Client: The target is antibiotic biosynthesis monooxygenase: MILEIATFDIKEQSQTAFIDAFQEAKLVVSKSKGFIGLEFQHCIEIPTKFVVLIQWETLEDHTIGFRESPLFTQWRAILSPHFQNPPIAEHFEIIDSL

The starting antibody Fv, numbered sequentially along each chain, is: VH: QVQLVQSGAEVKKPGASVKVSCKAFGYTSTGDSIHWVRQAPGQGLEWVGWIILYYGFTRYAQKFQGRVTMTRDTSISTAYMELSRLRSDDTAVYYCARVYYPDQYYFDSWGQGTMVTVSS VL: DIQMTQSPSSVSASVGDRVTIACQASQYIDDFLNWYQQRPGKAPQLLIYAASYLHSGVPSRFSGSGSGTDFTLTINSLQPEDFATYYCQQAHITPLTFGGGTKLEIK

Folding the sequences together gives this model.
Amino acid sequence: MILEIATFDIKEQSQTAFIDAFQEAKLVVSKSKGFIGLEFQHCIEIPTKFVVLIQWETLEDHTIGFRESPLFTQWRAILSPHFQNPPIAEHFEIIDSL
Amino acid sequence: QVQLVQSGAEVKKPGASVKVSCKAFGYTSTGDSIHWVRQAPGQGLEWVGWIILYYGFTRYAQKFQGRVTMTRDTSISTAYMELSRLRSDDTAVYYCARVYYPDQYYFDSWGQGTMVTVSS
Amino acid sequence: DIQMTQSPSSVSASVGDRVTIACQASQYIDDFLNWYQQRPGKAPQLLIYAASYLHSGVPSRFSGSGSGTDFTLTINSLQPEDFATYYCQQAHITPLTFGGGTKLEIK
Repeated sequence: MILEIATFDIKEQSQTAFIDAFQEAKLVVSKSKGFIGLEFQHCIEIPTKFVVLIQWETLEDHTIGFRESPLFTQWRAILSPHFQNPPIAEHFEIIDSL
Repeated sequence: QVQLVQSGAEVKKPGASVKVSCKAFGYTSTGDSIHWVRQAPGQGLEWVGWIILYYGFTRYAQKFQGRVTMTRDTSISTAYMELSRLRSDDTAVYYCARVYYPDQYYFDSWGQGTMVTVSS
Repeated sequence: DIQMTQSPSSVSASVGDRVTIACQASQYIDDFLNWYQQRPGKAPQLLIYAASYLHSGVPSRFSGSGSGTDFTLTINSLQPEDFATYYCQQAHITPLTFGGGTKLEIK
């Protein structure tokens, strides 16, 4: 199990539109093989900053399976009009938990 | 900031194998992939494949499938590319290059290159 | 596989000139297009990623544009260190593929 954290830098005037667009986009990514779940987060301190936490069964389910699929094309078409800068995705594995 | 340092030049006979190393110095992450790109003399760039250093997963261009093996030793931050059944048209400089974000295929650091010459 | 067609294959120019290099993908690649500079005897170096974003430390005289299938690298006010070979690379789907290169030579 891998946690993807995707950070979005959104155009100043596009925040509400991005949140609305995400309602469709989340359904697109949820169809991808290895998708487990997601959380969509808005930074309190930086209004143009958003984060999506996505759980995947494997790293390759995101970085190859989703990334090279027609679902990714749909995801980009829905969300990319709102980007100020290219999003950054980082991946995490569990080291410890309580 | 990563520096990639490759093993030295090699001269091989047709039918032999070659194994090139690529050692990473400085900041590396577990998600880094090392890509191998070759360049025949006076020619352009050709992608060979990649390996994820931590996980050891690999992907090869179809042209090299069955002749290339990429491995790594995480204890010394080193990736390897082995090319077997060498032909004269395998003569090239072999570069390793790093992709930091595994879903973004841009090479932000390159090794110095390793010349592999295949001649009888 | 996605084929990348780069033009021109070579160009002669003088210091201070403006040069434009084109790159065309055989199919849609969104903005997943990178540009590299390769000086003689050296490894390639990243200039631009995601069609238009300058890599850290790259001079602002370099710019990239395009999306979909047609992309352009522009070098404004050429400097002596800019005489090199330039490659585009599609970053959409593996196998990753490069353009044939554009050699920029001193006139």

Consultant: The structures and outcomes discussed here are a model's predictions, plausible but unconfirmed by measurement.

Client: Light Phe32 rests against target Arg67, Phe72 and Arg76. Would light F32L be preferred over the starting design?

Consultant: Yes, it is predicted to bind better and becomes the current lead. Leucine keeps target Phe72 and Arg76, while heavy Tyr105 takes up packing against Arg67. Light Tyr28 reaches target Thr73 and light Asp30 hydrogen-bonds to target Ser80, though heavy Asp103 leaves target Thr63. The smaller hydrophobic side chain may let neighbouring loops settle closer.

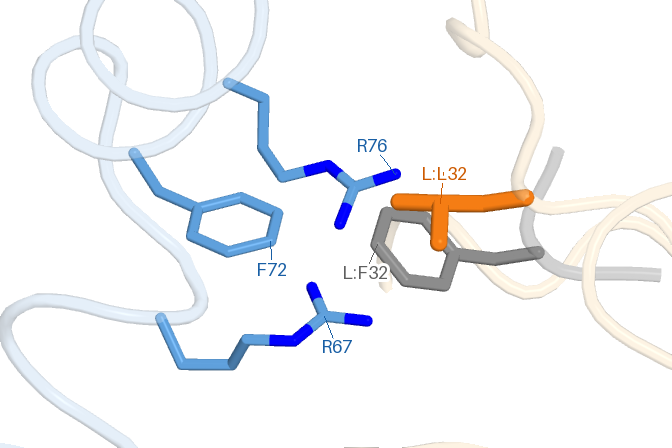
Light F32L is shown with the old side chain gray, the new one orange, and target Arg67, Phe72 and Arg76 blue. The close-ups each come from a single predicted structure, whose polar contacts are dashed; the discussion ignores those that don't recur across predictions.

Client: Heavy Phe57 touches target Glu60, heavy Asp103 meets target His62 and Arg67, and light Ile93 lies against target Glu68. How does heavy F57N + heavy D103W + light I93M fare against the current lead?

Consultant: It is predicted to fare worse. The asparagine hydrogen-bonds to target Glu60, and the tryptophan shifts to Thr63 and His91 while keeping a backbone hydrogen bond to Arg67. The methionine only grazes the target. Lost packing or the removal of negative charge near Arg67 could be responsible.

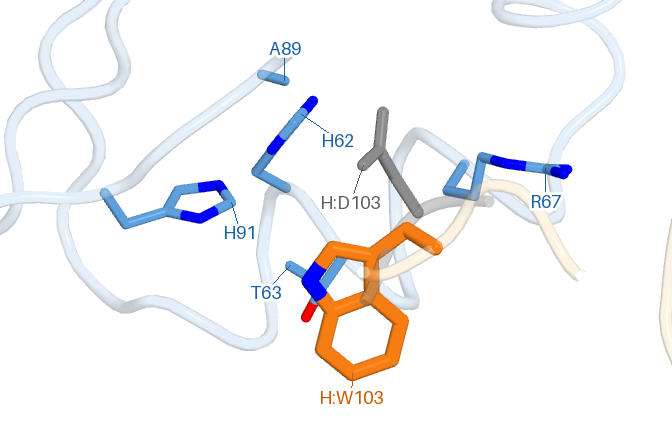
Heavy D103W is shown with target His62, Thr63, Arg67 and His91.

Client: Heavy Pro102 touches target Thr63, and heavy Gln104 hydrogen-bonds to the backbone of target Pro87. Does heavy F57N + P102K + Q104Y gain or lose affinity?

Consultant: It loses a great deal of predicted affinity. No reliable bound arrangement emerges, so contacts cannot explain the loss.

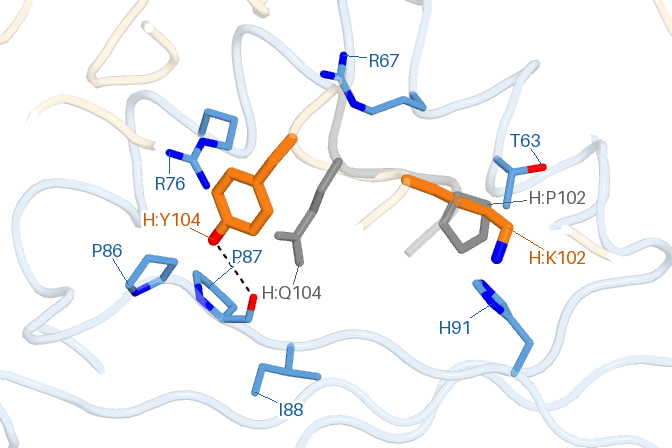
Heavy Q104Y and P102K are shown with target Thr63, Arg67 and Pro87.

Client: Light Asp30 forms a salt bridge with target Arg76 and a hydrogen bond with Ser80. What would you expect light D30S to do to binding?

Consultant: I expect it to weaken binding greatly. Serine loses both interactions and merely brushes target Arg76. As this mutation stands alone, the carboxylate appears important: a short, neutral hydroxyl cannot balance arginine's positive charge.

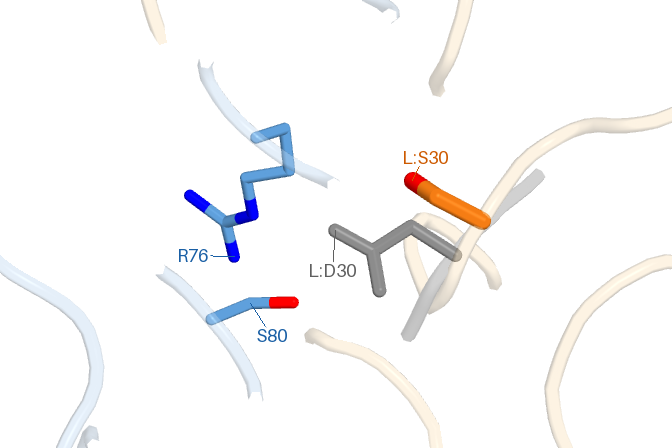
Light D30S is shown with target Arg76 and Ser80.

Client: Light His92 hydrogen-bonds to target Thr73 and, through its backbone, to Arg67. Would light H92L be preferred over the current lead?

Consultant: Yes, modelled binding improves, and the mutation is carried forward. The backbone bond stays, while leucine trades the bond to target Thr73 for packing against Phe72. Heavy Ile52 also meets target Ile64. Covering an aromatic ring with a nonpolar side chain seems worth more here than the polar contact.

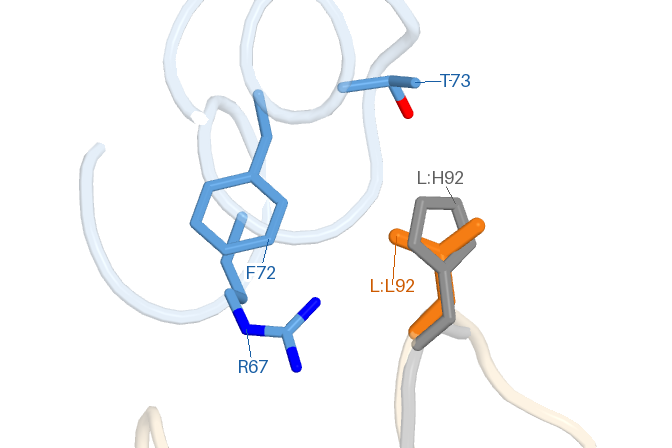
Light H92L is shown with target Arg67, Phe72 and Thr73.

Client: Heavy Ile34 has no lasting target contact, heavy Pro102 touches target Thr63, and light Tyr53 lies on target Asn85 and Pro86 while bonding to the Gln84 backbone. How does heavy I34M + heavy P102I + light Y53H fare?

Consultant: It fares better in the predictions and becomes the current lead. Histidine keeps the tyrosine's contacts and adds a hydrogen bond to target Asn85. The isoleucine still meets target Thr63, which gains a hydrogen bond from heavy Tyr55, and the methionine stays off the interface. A compact polar ring may suit this target loop, but no mutation can be credited separately.

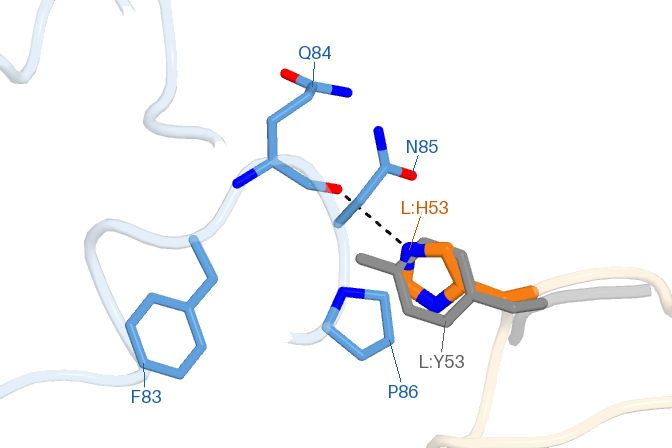
Light Y53H is shown with target Gln84, Asn85 and Pro86.

Client: Light Ile93 lies against target Glu68. Does light I93L gain or lose affinity?

Consultant: Neither; predicted affinity is about the same, so the current lead stays. Leucine makes the same contact, as seems reasonable for a side chain of equal size and similar chemistry.

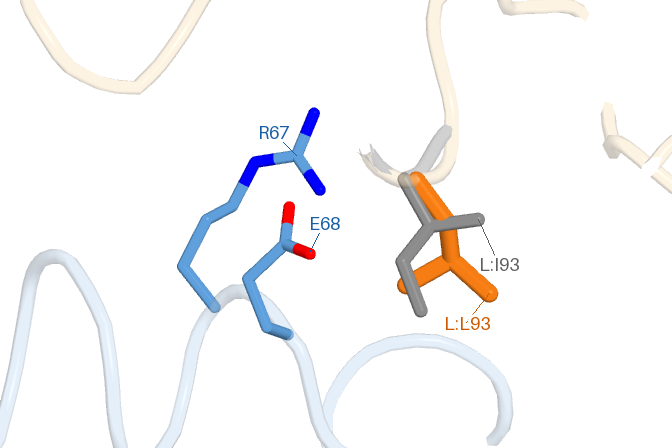
Light I93L is shown with target Arg67 and Glu68.

Client: Heavy Ile52 touches target Ile64, light His53 holds target Gln84 to Pro86, and light Thr94 hydrogen-bonds to target Glu68 through backbone and side chain. What should heavy I52L + light H53Y + light T94Y do to binding?

Consultant: It is expected to weaken it sharply. Light Tyr94 touches target Glu68 without the hydrogen bonds, light Tyr53 loses the bond to target Asn85, and heavy Leu52 leaves target Ile64 to skim Leu59. Threonine's small hydroxyl side chain may fit the glutamate in a way tyrosine cannot, though any of these losses could contribute.

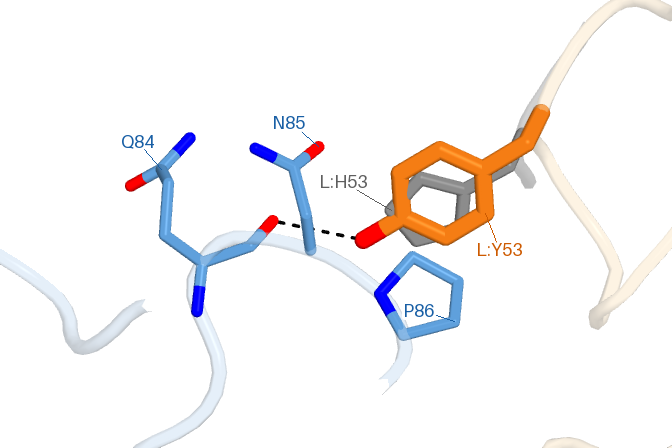
Light H53Y is shown with target Gln84, Asn85 and Pro86.

Client: Heavy Tyr54 and Tyr55 both touch target Leu59 and hydrogen-bond to target Glu93 and Thr63 respectively, while heavy Tyr101 rests on target Ile88. Would heavy Y54I + Y55F + Y101K be preferred?

Consultant: No, the current lead is predicted to bind better. Those hydrogen bonds vanish with the hydroxyls, although phenylalanine preserves the packing at heavy position 55. Lysine swaps target Ile88 for a salt bridge with Glu90, which apparently cannot offset the combined losses.

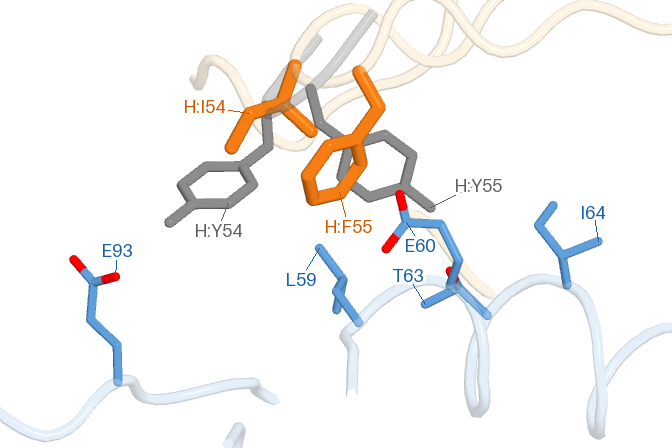
Heavy Y55F and Y54I are shown with target Leu59, Glu60, Thr63 and Glu93.

Client: Heavy Tyr55 contacts target Leu59, Glu60 and Thr63. How does heavy Y55G fare alone?

Consultant: About equally in the model, and it is not kept. Glycine makes no lasting contact and light Ala50 leaves target Pro86, but heavy Phe57 picks up target Glu60, perhaps compensating. This tyrosine looks dispensable despite its contacts.

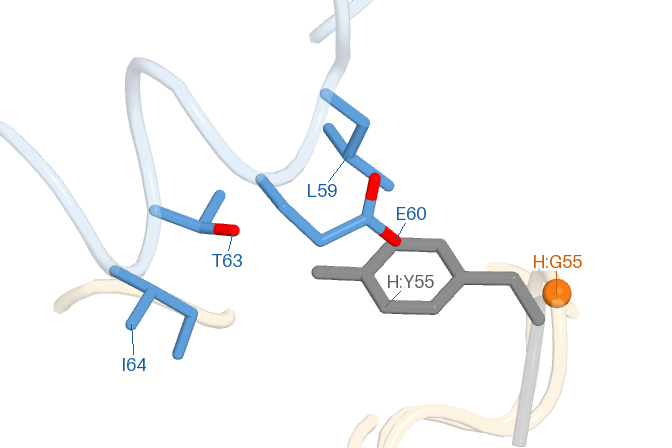
Heavy Y55G is shown with target Leu59, Glu60 and Thr63.

Client: Heavy Phe57 now touches target Ile64, heavy Gln104 bonds to target Pro87, and light Leu92 covers target Phe72. Does heavy F57Y + heavy Q104E + light L92Y gain or lose affinity?

Consultant: It loses predicted affinity. Heavy Tyr57 moves to target Glu60, and light Tyr92 exchanges target Phe72 for packing and a hydrogen bond at Thr73. Heavy Glu104 hardly reaches target Pro87, plausibly because a carboxylate cannot donate a hydrogen bond to a backbone carbonyl. The individual costs are unresolved.

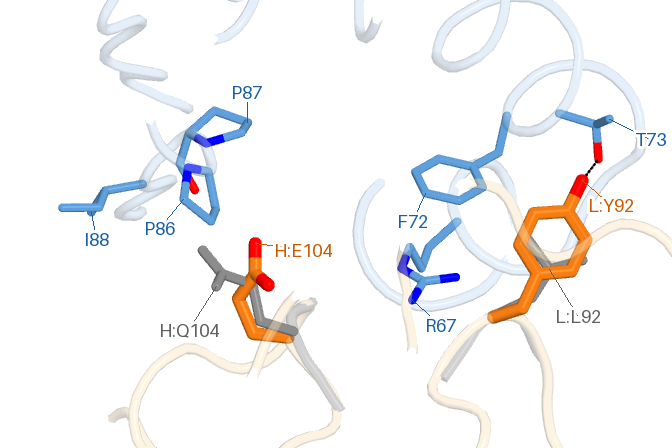
Light L92Y and heavy Q104E are shown with target Phe72, Thr73 and Pro87.

Client: Heavy Asp32 has no stable target contact, heavy Tyr55 meets target Leu59, Glu60 and Thr63, and heavy Gln104 bonds to target Pro87. What do you expect from heavy D32N + Y55D + Q104L?

Consultant: Probably little change in modelled binding, so the current lead stays. The asparagine remains out of contact, the aspartate sits near the like-charged target Glu60, and the leucine loses the bond to Pro87. Heavy Phe57 gains target Glu60 while heavy Ile52 loses target Ile64. These contacts do not explain the tolerance.

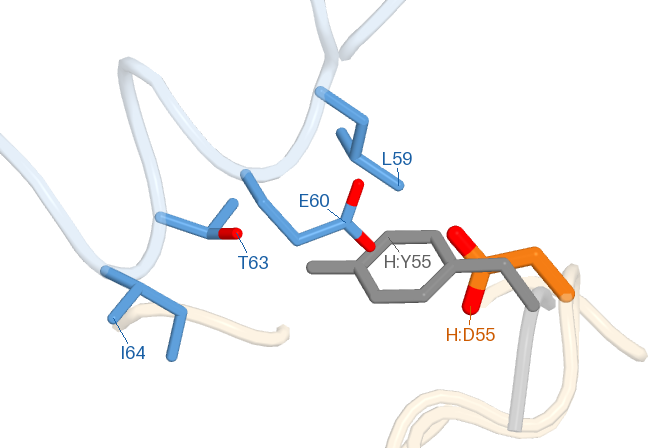
Heavy Y55D is shown with target Leu59, Glu60 and Thr63.

Client: Heavy Tyr105 lies against target Arg67 and Glu68, hydrogen-bonding to the latter. Would heavy Y105P be preferred?

Consultant: No, computed binding favors the current lead. Proline only grazes target Arg67, and some packing by heavy Ile52, Tyr54 and Tyr55 disappears despite new contacts nearby. Losing the aromatic ring and hydroxyl probably matters, and proline may also reshape the loop.

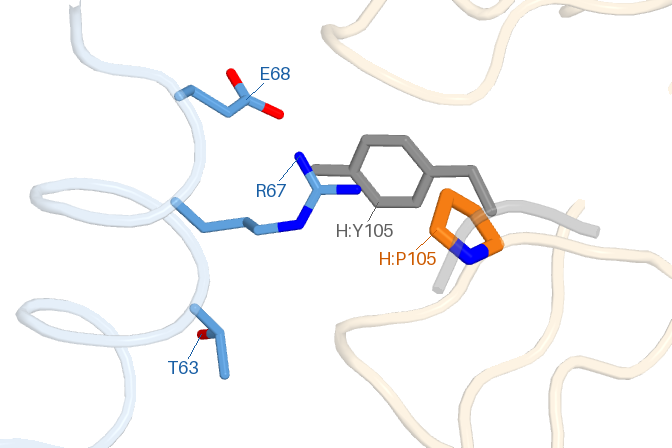
Heavy Y105P is shown with target Thr63, Arg67 and Glu68.

Client: Heavy Tyr54 contacts target Leu59 and Glu93, light His53 bonds to target Gln84 and Asn85, and light Thr94 bonds to target Glu68. How does heavy Y54N + light H53M + light T94Y fare?

Consultant: Far worse, by prediction. The asparagine falls out of contact, the methionine touches only target Pro86, and the tyrosine again meets Glu68 without hydrogen bonds. Both variants carrying light T94Y drop steeply, which casts suspicion on it, but both also replace light His53.

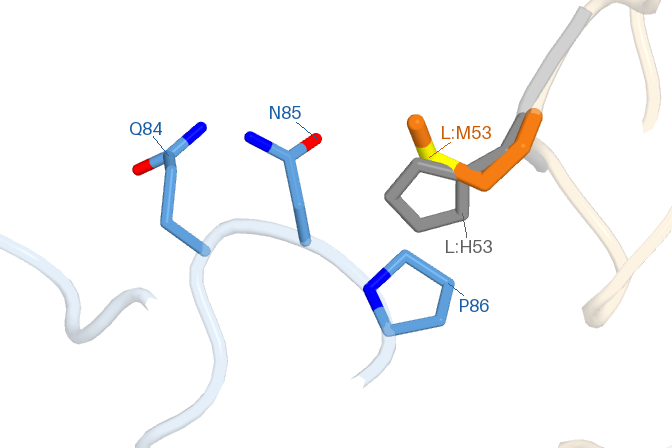
Light H53M is shown with target Gln84, Asn85 and Pro86.

Client: Heavy Tyr55 meets target Leu59, Glu60 and Thr63, heavy Tyr101 rests on target Ile88, and light Leu32 touches target Phe72 and Arg76. Does heavy Y55P + heavy Y101D + light L32F gain or lose affinity?

Consultant: The predicted loss is large. Proline retains only target Glu60, aspartate skims Pro87 to Ala89, and phenylalanine keeps the leucine's partners. Heavy Ile102 gains contacts, but heavy Tyr54 and Gln104 lose their hydrogen bonds. A charge beside nonpolar target Ile88 may be costly, as may the proline and the reversal of an earlier gain.

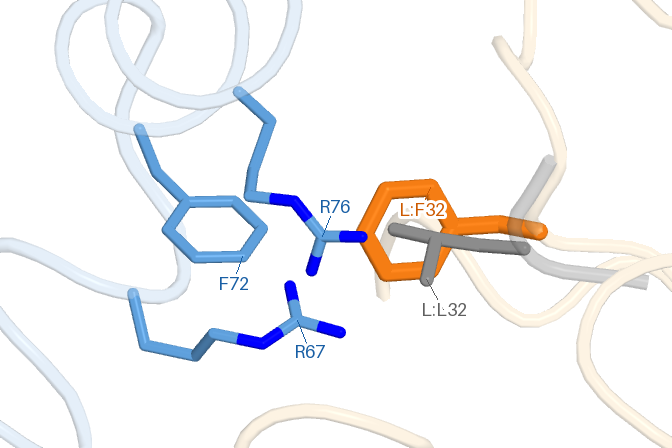
Light L32F is shown with target Arg67, Phe72 and Arg76.

Client: Which design is best overall?

Consultant: It carries heavy I34M + P102I and light F32L + Y53H + H92L, and is predicted to bind far better than the start, with a confidently modelled interface: VH: QVQLVQSGAEVKKPGASVKVSCKAFGYTSTGDSMHWVRQAPGQGLEWVGWIILYYGFTRYAQKFQGRVTMTRDTSISTAYMELSRLRSDDTAVYYCARVYYIDQYYFDSWGQGTMVTVSS VL: DIQMTQSPSSVSASVGDRVTIACQASQYIDDLLNWYQQRPGKAPQLLIYAASHLHSGVPSRFSGSGSGTDFTLTINSLQPEDFATYYCQQALITPLTFGGGTKLEIK

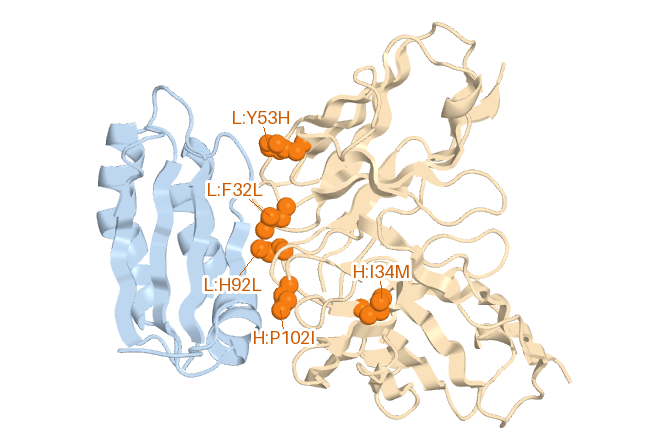
The final complex is shown with the target pale blue, the binder pale orange and side chains that differ from the start as orange spheres.

Client: What does this target want from a binder?

Consultant: The clearest predictions favor an acid at light 30 facing target Arg76, leucines at light 32 and 92 against target Phe72, and tyrosine at heavy 105 across target Arg67 and Glu68. Combined mutations suggest, less firmly, threonine at light 94 for target Glu68, histidine at light 53 for target Gln84 to Pro86, and tyrosines at heavy 54 and 101 for target Glu93 and Ile88. Heavy 55 is permissive, and light 93 accepts leucine.

The predictions discourage removing the charge at light 30, returning to rings at light 32 or 92, and placing proline at heavy 105. Tyrosine at light 94 and charges at heavy 101 also look risky, though neither is examined alone.